# Designing a nanobody against glutathione-dependent peroxiredoxin

The target is a bacterial glutathione-dependent peroxiredoxin.

Target sequence: MTIVVGSRLPNAPILRVTNSEIETVDLNDVFAGRRVAIFGMPGAFTSTCSRAHLPNIIGQKEQLMDAGLDEVAILTVNDSFVLRAWGRASGAYEAGLTMLGDAGSTFTKAVGLSFTVPATGFYDRSQRYALVVNDGVVEHFLLEETRSEITTSSADALLKALG

Starting nanobody, numbered sequentially along the chain: QVQLVESGGGLVQAGGSLRLSCAASGFTVSEQRMAWYRQAPGKEREWVAAIKGRKGLIRYADSVKGRFTISRDNAKNTVYLQMNSLKPEDTAVYYCNVDIYYKGGPNKQYWGQGTQVTVSA

Modelled complex:
């Protein structure tokens, strides 16, 4: 069932991947008491994610924080090694973004936002979305209609929704 | 060096009040997210209240809304938690928390030692 405003984040193991550490966490634990944006997207180093979505988020990170967010996170269905390399290469770590690896797609499936395109080798990948959670409860949910567009799930769209 | 020192805990009867203080050093409280958390015996630490940034944006957990008030005195670099209409369920160690931003990485969290609040029936 697709996640909706008012839902609690599912309890699913997620890799929190920093420049120096890889830690298995539950998002309800690490985001307790925090108002957090989570941007889900198909994968590290993929074209739209690397050329448009992540750069847009990096460019707006400070405005998102000023709008009342305590943390901005990126979520992909990737192993930690790919995700760390992306965090370093993209400027995401320099911008202070939290990089989350849903390596088994457990979280992505639990929120109902997975997709598969065998021809490109994409299995159980994350659709493109933006969530805002407050103490684990969804306050905003912005979902892209297609996987290759950055419209409703952009940082600019989220800033407008925050208001 | 970041330090957080909580004080003001104690024993109080249900319906009573306490005011907790968190004296901060090594950073400016008005520029950061300051929060109170609490941990009852055998339970996970839970969030209570937060005050964030120069605008002083305030949020409360549902369980304490209307009874607790977070505030700060920027001149004293101190955050307060005024706790009114206390219930036995509020019994816990209360912790002060700060998020410090460091360029080139995610925020780091710091915690105080905690102050015990005990609410008797």
């Amino acid at each position: 069932m697709t996640i909706v405003v008012g839902s609690r984040l599912p309890n699913a193991p997620i890799l929190r991947v920093t420049n120096s550490e890889i830690e298995t966490v539950d998002l309800n634990d690490v985001f307790a008491g925090r108002r957090v944006a989570i941007f889900g997207m198909p994968g590290a180093f993929t074209s739209t994610c690397s050329r448009a979505h992540l750069p847009n988020i990096i460019g707006q990170k400070e405005q998102l924080m000023d709008a009342g967010l305590d943390e901005v996170a990126i979520l992909t269905v990737n192993d930690s090694f790919v995700l760390r390399a992306w965090g370093r290469a993209s400027g995401a770590y320099e911008a202070g973004l939290t990089m989350l690896g849903d390596a088994g797609s457990t979280f992505t499936k639990a929120v109902g936002l997975s997709f598969t395109v065998p021809a490109t080798g994409f299995y159980d990948r994350s659709q493109r979305y933006a969530l805002v959670v407050n103490d684990g409860v969804v306050e905003h949910f912005l979902l892209e209609e297609t996987r290759s567009e950055i419209t409703t799930s952009s940082a600019d769209a989220l800033l407008k929704a925050l208001g | 060096q970041v330090q957080l020192v909580e004080s003001g805990g104690g024993l109080v009867q249900a319906g009573g009040s306490l005011r907790l203080s968190c004296a901060a050093s090594g950073f400016t409280v008005s520029e950061q997210r300051m929060a109170w958390y609490r941990q009852a015996p055998g339970k996970e630490r839970e969030w209570v209240a937060a005050i964030k940034g120069r605008k002083g944006l305030i949020r409360y957990a549902d369980s304490v809304k209307g009874r607790f008030t977070i505030s700060r005195d920027n001149a004293k670099n101190t955050v307060y938690l005024q706790m009114n209409s206390l219930k036995p369920e509020d019994t816990a160690v209360y912790y002060c928390n700060v998020d410090i931003y460091y360029k080139g990485g995610p925020n780091k969290q710091y915690w105080g030692q905690g102050t015990q609040v005990t609410v008797s029936a």

All structures and outcomes here are computed, not measured in an assay.

## CDR1 and its surroundings

Trial 1 changes Q to E at position 32, a CDR1 residue with no lasting contact with the target. The substitution is expected to improve binding, and the variant becomes the incumbent, the best design so far. E32 makes no lasting contact either. The only new feature, the binder's E44 lying near the like-charged target D29, does not explain the gain.

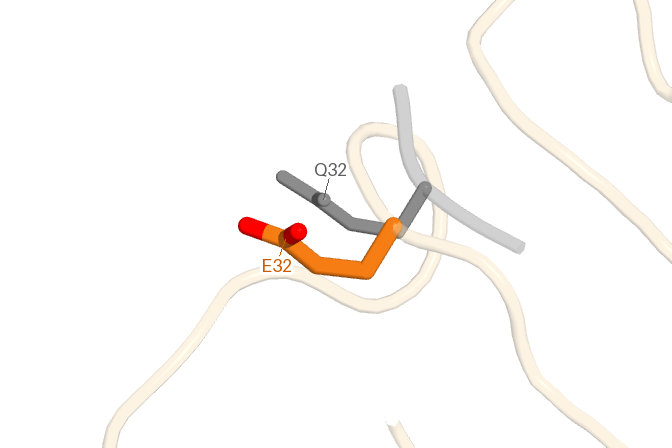
Q to E at position 32, with no target residue near enough to draw; close-ups show old side chains in gray, new ones in orange and target residues in blue. Throughout, dashed lines are the polar contacts of just the one model drawn; the text goes by what most predictions agree on, which may be fewer bonds.

Trial 2 combines R to Y at position 33 in CDR1 with D to E at 99 and G to R at 104 in CDR3. The binder's R33 rests against target R34 and D70, forms a salt bridge with D70 and hydrogen-bonds to the backbone of target G33. Its D99 pairs with target R34, and its G104 shares a backbone hydrogen bond with target N19. Predicted binding trails the incumbent's by a wide margin. The model cannot place the variant reliably. Losing the R33 salt bridge is a plausible cause, but the three effects cannot be separated.

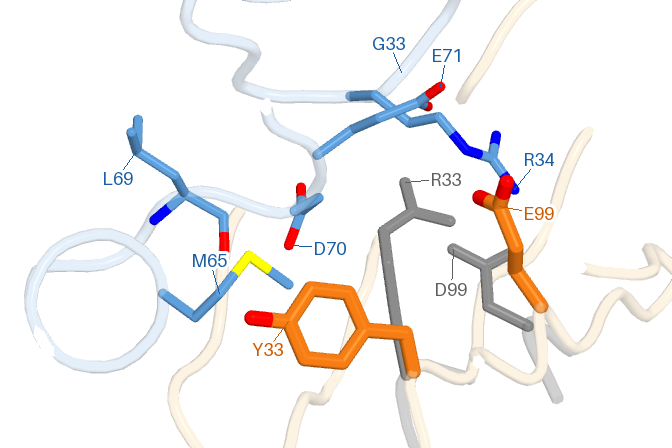
R to Y at 33 and D to E at 99, overlaid on the incumbent's pose near target G33, R34 and D70.

Trial 3 makes only R to Q at position 33, replacing the partner of target G33 and D70. With this swap, the nanobody ends up a far weaker predicted binder, again without a reliable placement. Glutamine can donate hydrogen bonds but is shorter and neutral, which suggests that arginine's reach and charge matter here.

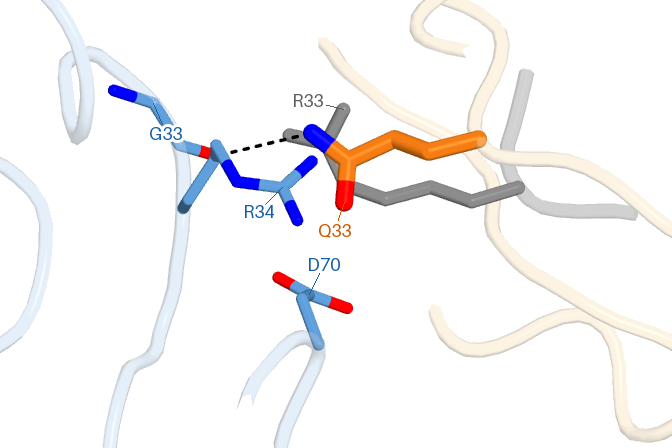
R to Q at 33, beside target G33, R34 and D70.

## CDR3 and the surface around target N19 and Y93

Trial 4 changes E to G at position 31, Y to K at 101 and G to L at 104. The binder's E31 has no persistent contact, Y101 only grazes target E94, and G104 bonds to the backbone of target N19. With these in place, the target is predicted to be engaged better than by the incumbent, and all three are carried forward.

G31 and K101 make no persistent contacts. L104 lies against target N19, Y93 and E94, and the binder's G105 gains a backbone-to-backbone hydrogen bond with Y93. The leucine may help by covering surface that glycine leaves open, although no variant isolates its effect.

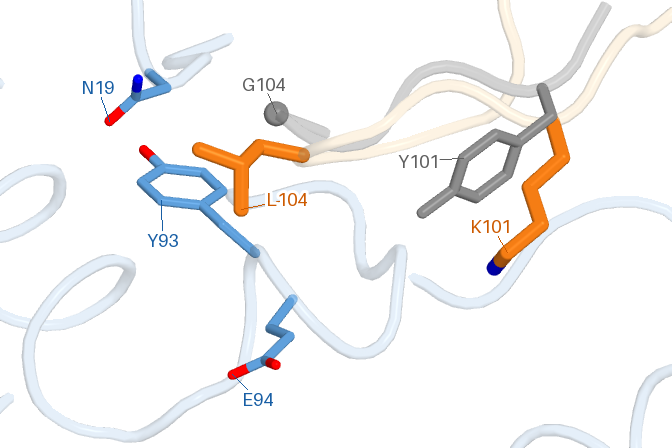
G to L at 104 and Y to K at 101, with target N19, Y93 and E94.

Trial 5 changes L to I at position 57 in CDR2, K to H at 103 and G to N at 105. The binder's L57 brushes target D66 and G68, K103 brushes target Y93 and E94, and G105 holds the backbone bond to Y93. Adding these substitutions should make binding much weaker. The pose shifts, I57 and H103 find no stable partners, and N105 merely skims target T18, N19 and S20. The Y93 bond disappears, L104 leaves N19 and Y93, and the binder's W47 leaves target D135. These losses probably account for the decline.

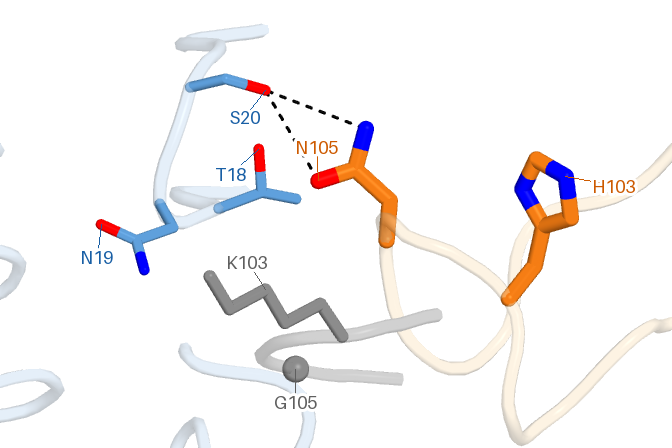
G to N at 105 and K to H at 103 near target T18, N19 and S20, with the incumbent overlaid on the new pose.

Trial 6 changes L to H at position 104, G to T at 105 and P to N at 106. The original residues respectively cover target N19, Y93 and E94, bond to the Y93 backbone, and rest on target T98. The variant loses much of its predicted affinity. H104 hydrogen-bonds to N19 through its backbone, T105 has no regular contact, and N106 lies against target T18. The binder's K52 gains packing with target D70, but this apparently cannot offset the loop's lost hold on Y93 and E94.

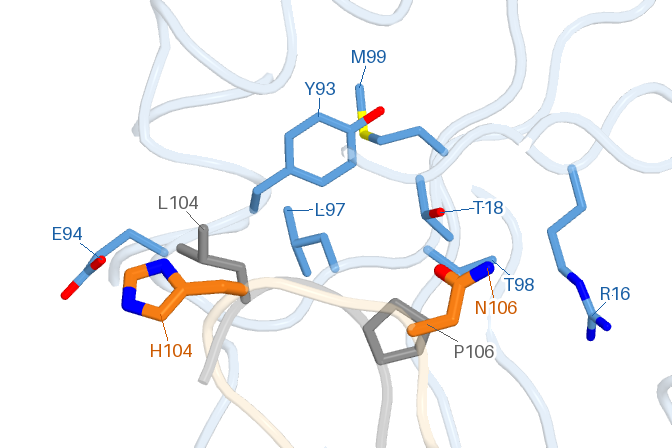
L to H at 104 and P to N at 106, with target T18, Y93, E94 and T98.

Trial 7 makes only G to N at position 105, the residue bonded to the backbone of target Y93. This is expected to weaken binding sharply. N105 loses that bond and only skims target T18, N19 and S20, while the binder's L104 comes off N19 and P106 comes off target T98. In this setting, the added side chain seems to unseat its neighbours without securing a hold of its own.

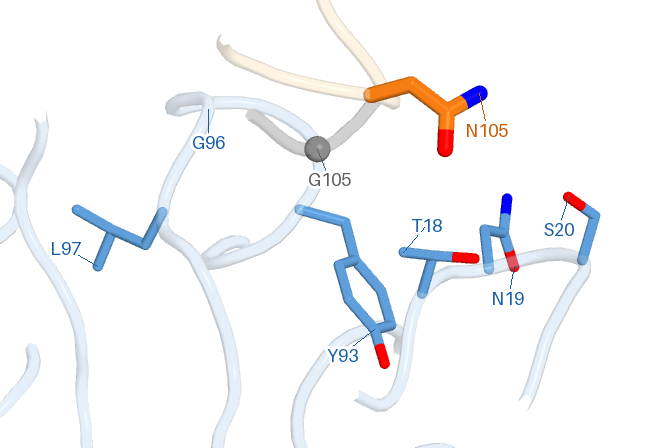
G to N at 105, among target T18, N19, S20 and Y93.

Trial 8 changes G to I at position 105, again replacing target Y93's backbone partner. Computed binding falls far behind the incumbent's, and no dependable pose emerges. Isoleucine branches close to the backbone and has no polar side-chain group, so it may both restrict the loop and suit the nearby polar atoms poorly.

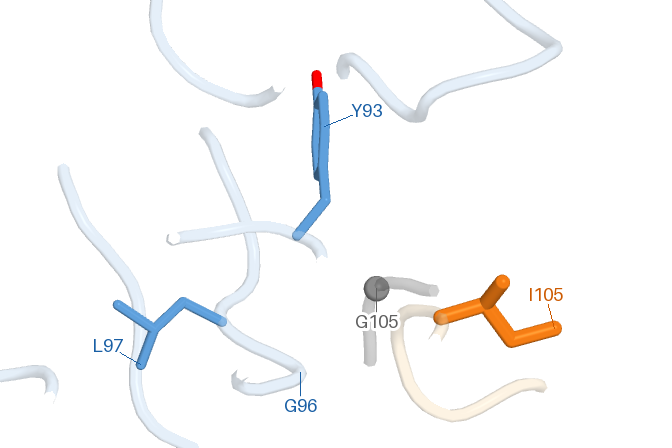
G to I at 105, beside target Y93, G96 and L97.

## The charged site at target R34 and D70

Trial 9 combines R to D at position 33, K to R at 103 and G to M at 105. The binder's R33 holds target G33 and D70, K103 lightly touches target Y93 and E94, and G105 bonds to Y93. These swaps leave a far weaker predicted binder, with no trustworthy pose. Both the salt bridge and the loop's backbone bond are at risk, so no single cause can be assigned.

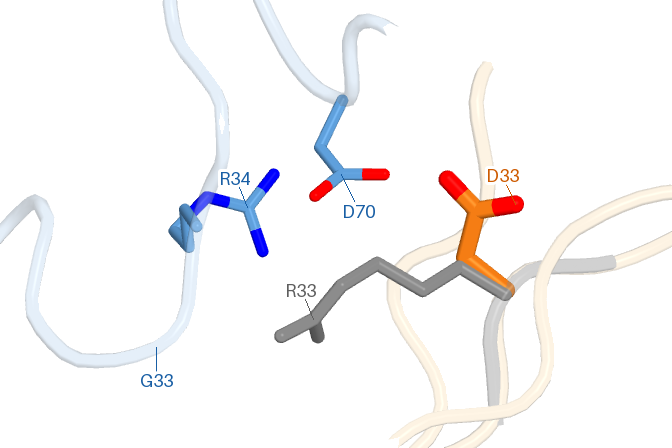
R to D at 33, overlaid on the incumbent's pose beside target G33, R34 and D70.

Trial 10 makes only R to H at position 33, replacing the arginine that pairs with target D70. With histidine in place, predicted engagement is far worse than the incumbent's. The binder adopts a different pose, in which H33 hydrogen-bonds to target R34 and lies against it. Short and mostly neutral, histidine seems unable to reproduce the links to target G33 and D70.

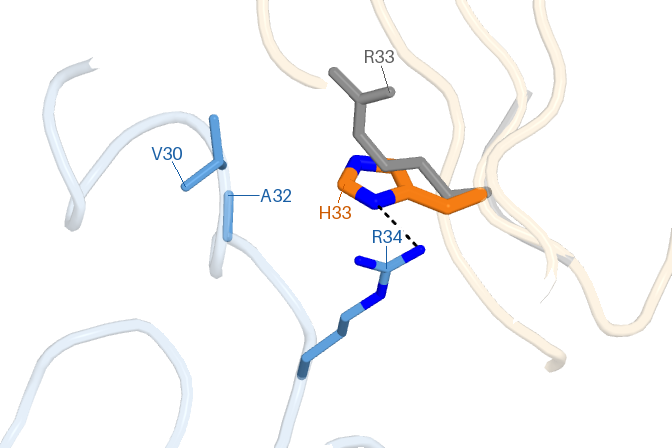
R to H at 33 near target V30, A32 and R34, with the incumbent overlaid on the new pose.

Trial 11 makes R to D at position 33 by itself, at the same contact with target G33 and D70. The substitution should make binding much weaker. The model finds no convincing placement. Aspartate might seem to suit the positive target R34, but it removes the salt bridge and would bring a negative charge toward D70. This change alone is enough to give a loss like that in trial 9.

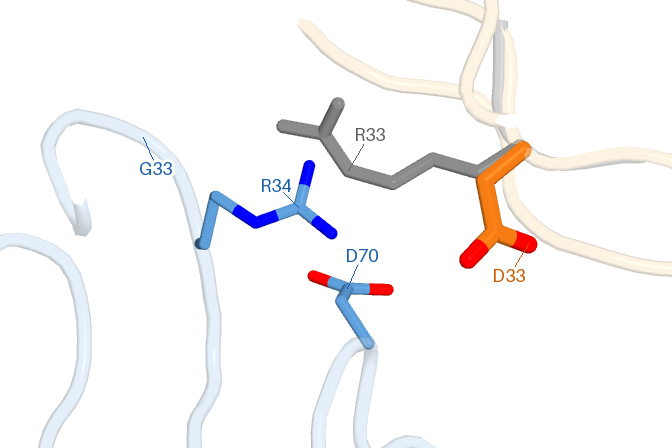
The lone R to D substitution at 33, overlaid on the incumbent's pose with target G33, R34 and D70.

## Contacts across the three CDRs

Trial 12 changes R to L at position 33, K to G at 103 and P to L at 106. The binder's R33 pairs with target D70, K103 grazes target Y93 and E94, and P106 sits on target T98. The variant suffers a large loss of predicted affinity and cannot be positioned with confidence. Leucine offers D70 no charge, and removing the lysine and proline may also loosen CDR3.

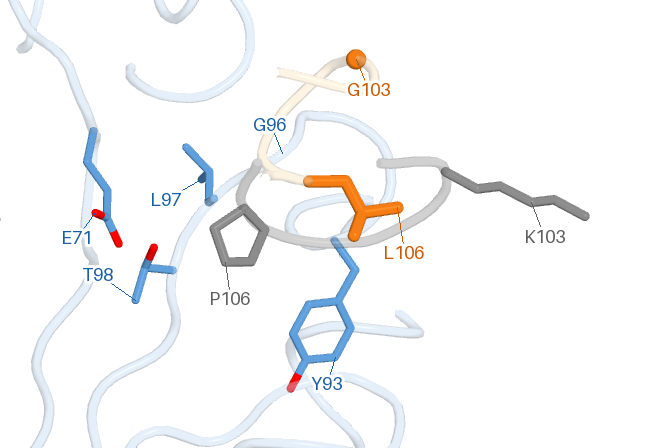
P to L at 106 and K to G at 103, overlaid on the incumbent's pose near target Y93, L97 and T98.

Trial 13 changes L to I at position 104, G to M at 105 and Q to S at 109. The binder's L104 covers target N19, Y93 and E94, G105 bonds to Y93, and Q109 just reaches target R34. The combination is expected to weaken binding greatly. No reliable pose is found, even though R33 remains. A bulky nonpolar residue at 105 is a suspect, as in trial 8, but the other substitutions may contribute.

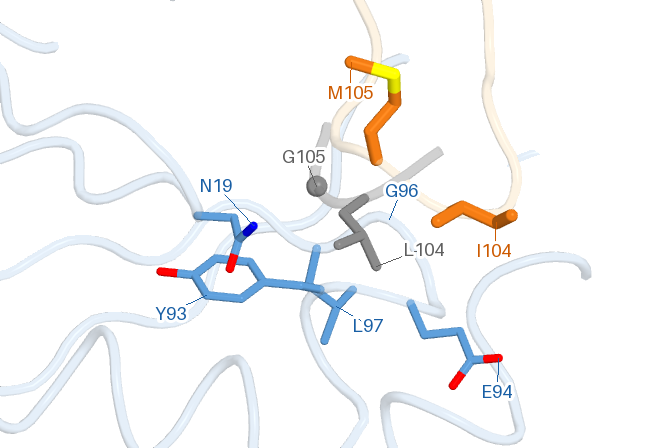
L to I at 104 and G to M at 105, overlaid on the incumbent's pose with target N19, Y93 and E94.

Trial 14 changes R to Y at position 33, K to S at 52 in CDR2 and N to Y at 107. The binder's R33 and K52 both form salt bridges with target D70. K52 also rests on target G68 and bonds to the target L69 backbone, while N107 brushes target M65. Modelled binding trails far behind the incumbent's.

In a shifted pose, Y33 keeps the bond to target G33 and lies against R34 and D70, and S52 hydrogen-bonds to D70. Y107 lies across target R16, T18 and T98 and bonds to the L97 backbone. Despite these contacts, D70 has lost both salt bridges, and the binder's W47 and L104 slip off target D135 and N19. Neutral contacts appear to be a poor exchange for the charged pairs.

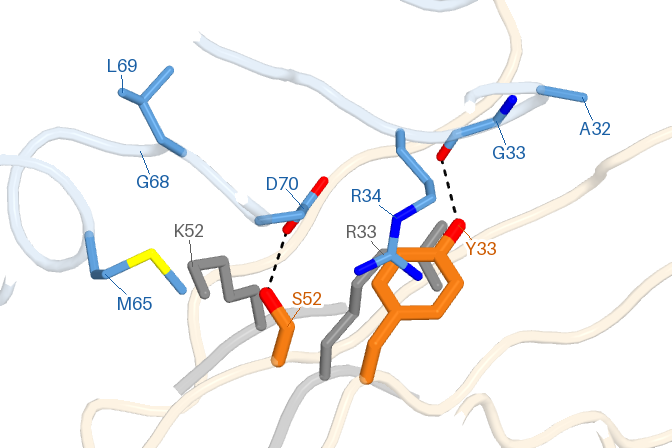
R to Y at 33 and K to S at 52, with target G33, R34, G68, L69 and D70.

Trial 15 changes V to F at position 29 in CDR1, K to H at 103 and G to N at 105. The binder's V29 has no lasting contact, K103 grazes target Y93 and E94, and G105 bonds to the Y93 backbone. Swap these in and the nanobody ends up a stronger predicted binder, which becomes the incumbent.

N105 now keeps the Y93 bond, rests against target N19 and hydrogen-bonds to the backbones of N19 and target S20. The binder's L104 trades its packing on N19 and Y93 for a backbone hydrogen bond to N19. P106 adds a contact with target T18, and K52 bonds to the target M65 backbone.

Asparagine thus seems useful when the loop sits so that it can bond on both sides, which does not happen in trials 5 and 7. Trial 5 shares H103 and N105, so F29, the retention of L57, or both may permit this arrangement. Neither F29 nor H103 holds a contact with the target, leaving the mechanism unexplained.

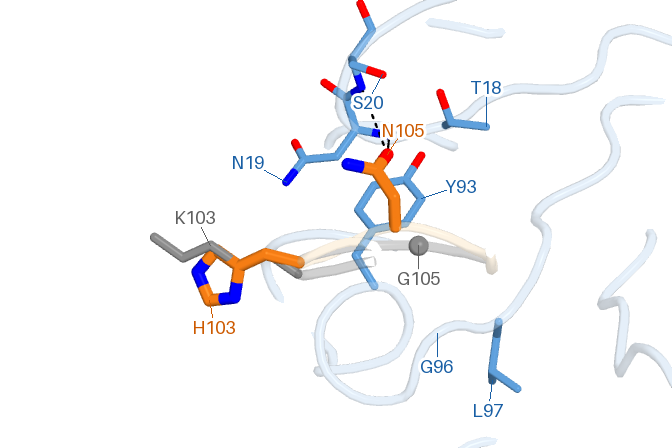
G to N at 105 and K to H at 103, with target T18, N19, S20 and Y93.

## What the target wants from a binder

The best design overall comes from trial 15. It carries F29, G31, E32, K101, H103, L104 and N105, has a confidently modelled interface, and is predicted to bind far better than the starting nanobody.

Final sequence: QVQLVESGGGLVQAGGSLRLSCAASGFTFSGERMAWYRQAPGKEREWVAAIKGRKGLIRYADSVKGRFTISRDNAKNTVYLQMNSLKPEDTAVYYCNVDIKYHLNPNKQYWGQGTQVTVSA

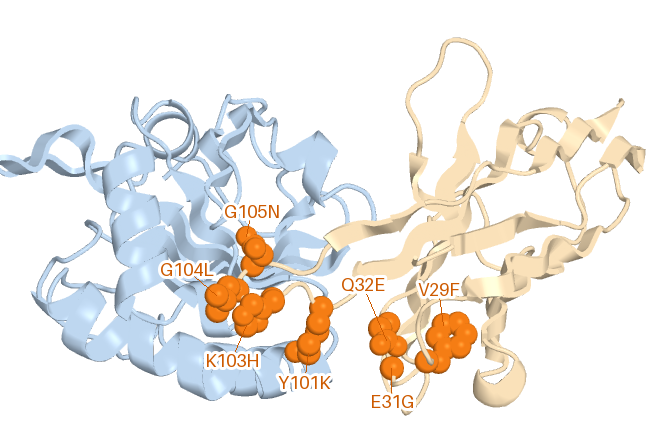
The final complex, with the target in pale blue, the binder in pale orange and side chains that differ from the start as orange spheres.

The predictions favor long, positively charged side chains facing target D70. The best evidence is for the binder's R33, since every replacement tried fares far worse. Its K52 shares that acidic partner and its D99 pairs with target R34, although neither is tested alone. In the framework, W47 rests on target G33 and D135, and Y37 bonds to the target A32 backbone. These two are never varied.

In CDR3, the predictions favor leucine at 104 against target E94, proline at 106 against target T18 and T98, and a residue at 105 that preserves the backbone bond to target Y93. Glycine does this, and so does asparagine in the final design's setting, where it also reaches the target's N19 and S20 loop. The predictions argue against neutral or acidic residues at 33, branched or bulky nonpolar residues at 105, and introducing N105 without the sequence context that lets it keep the Y93 bond.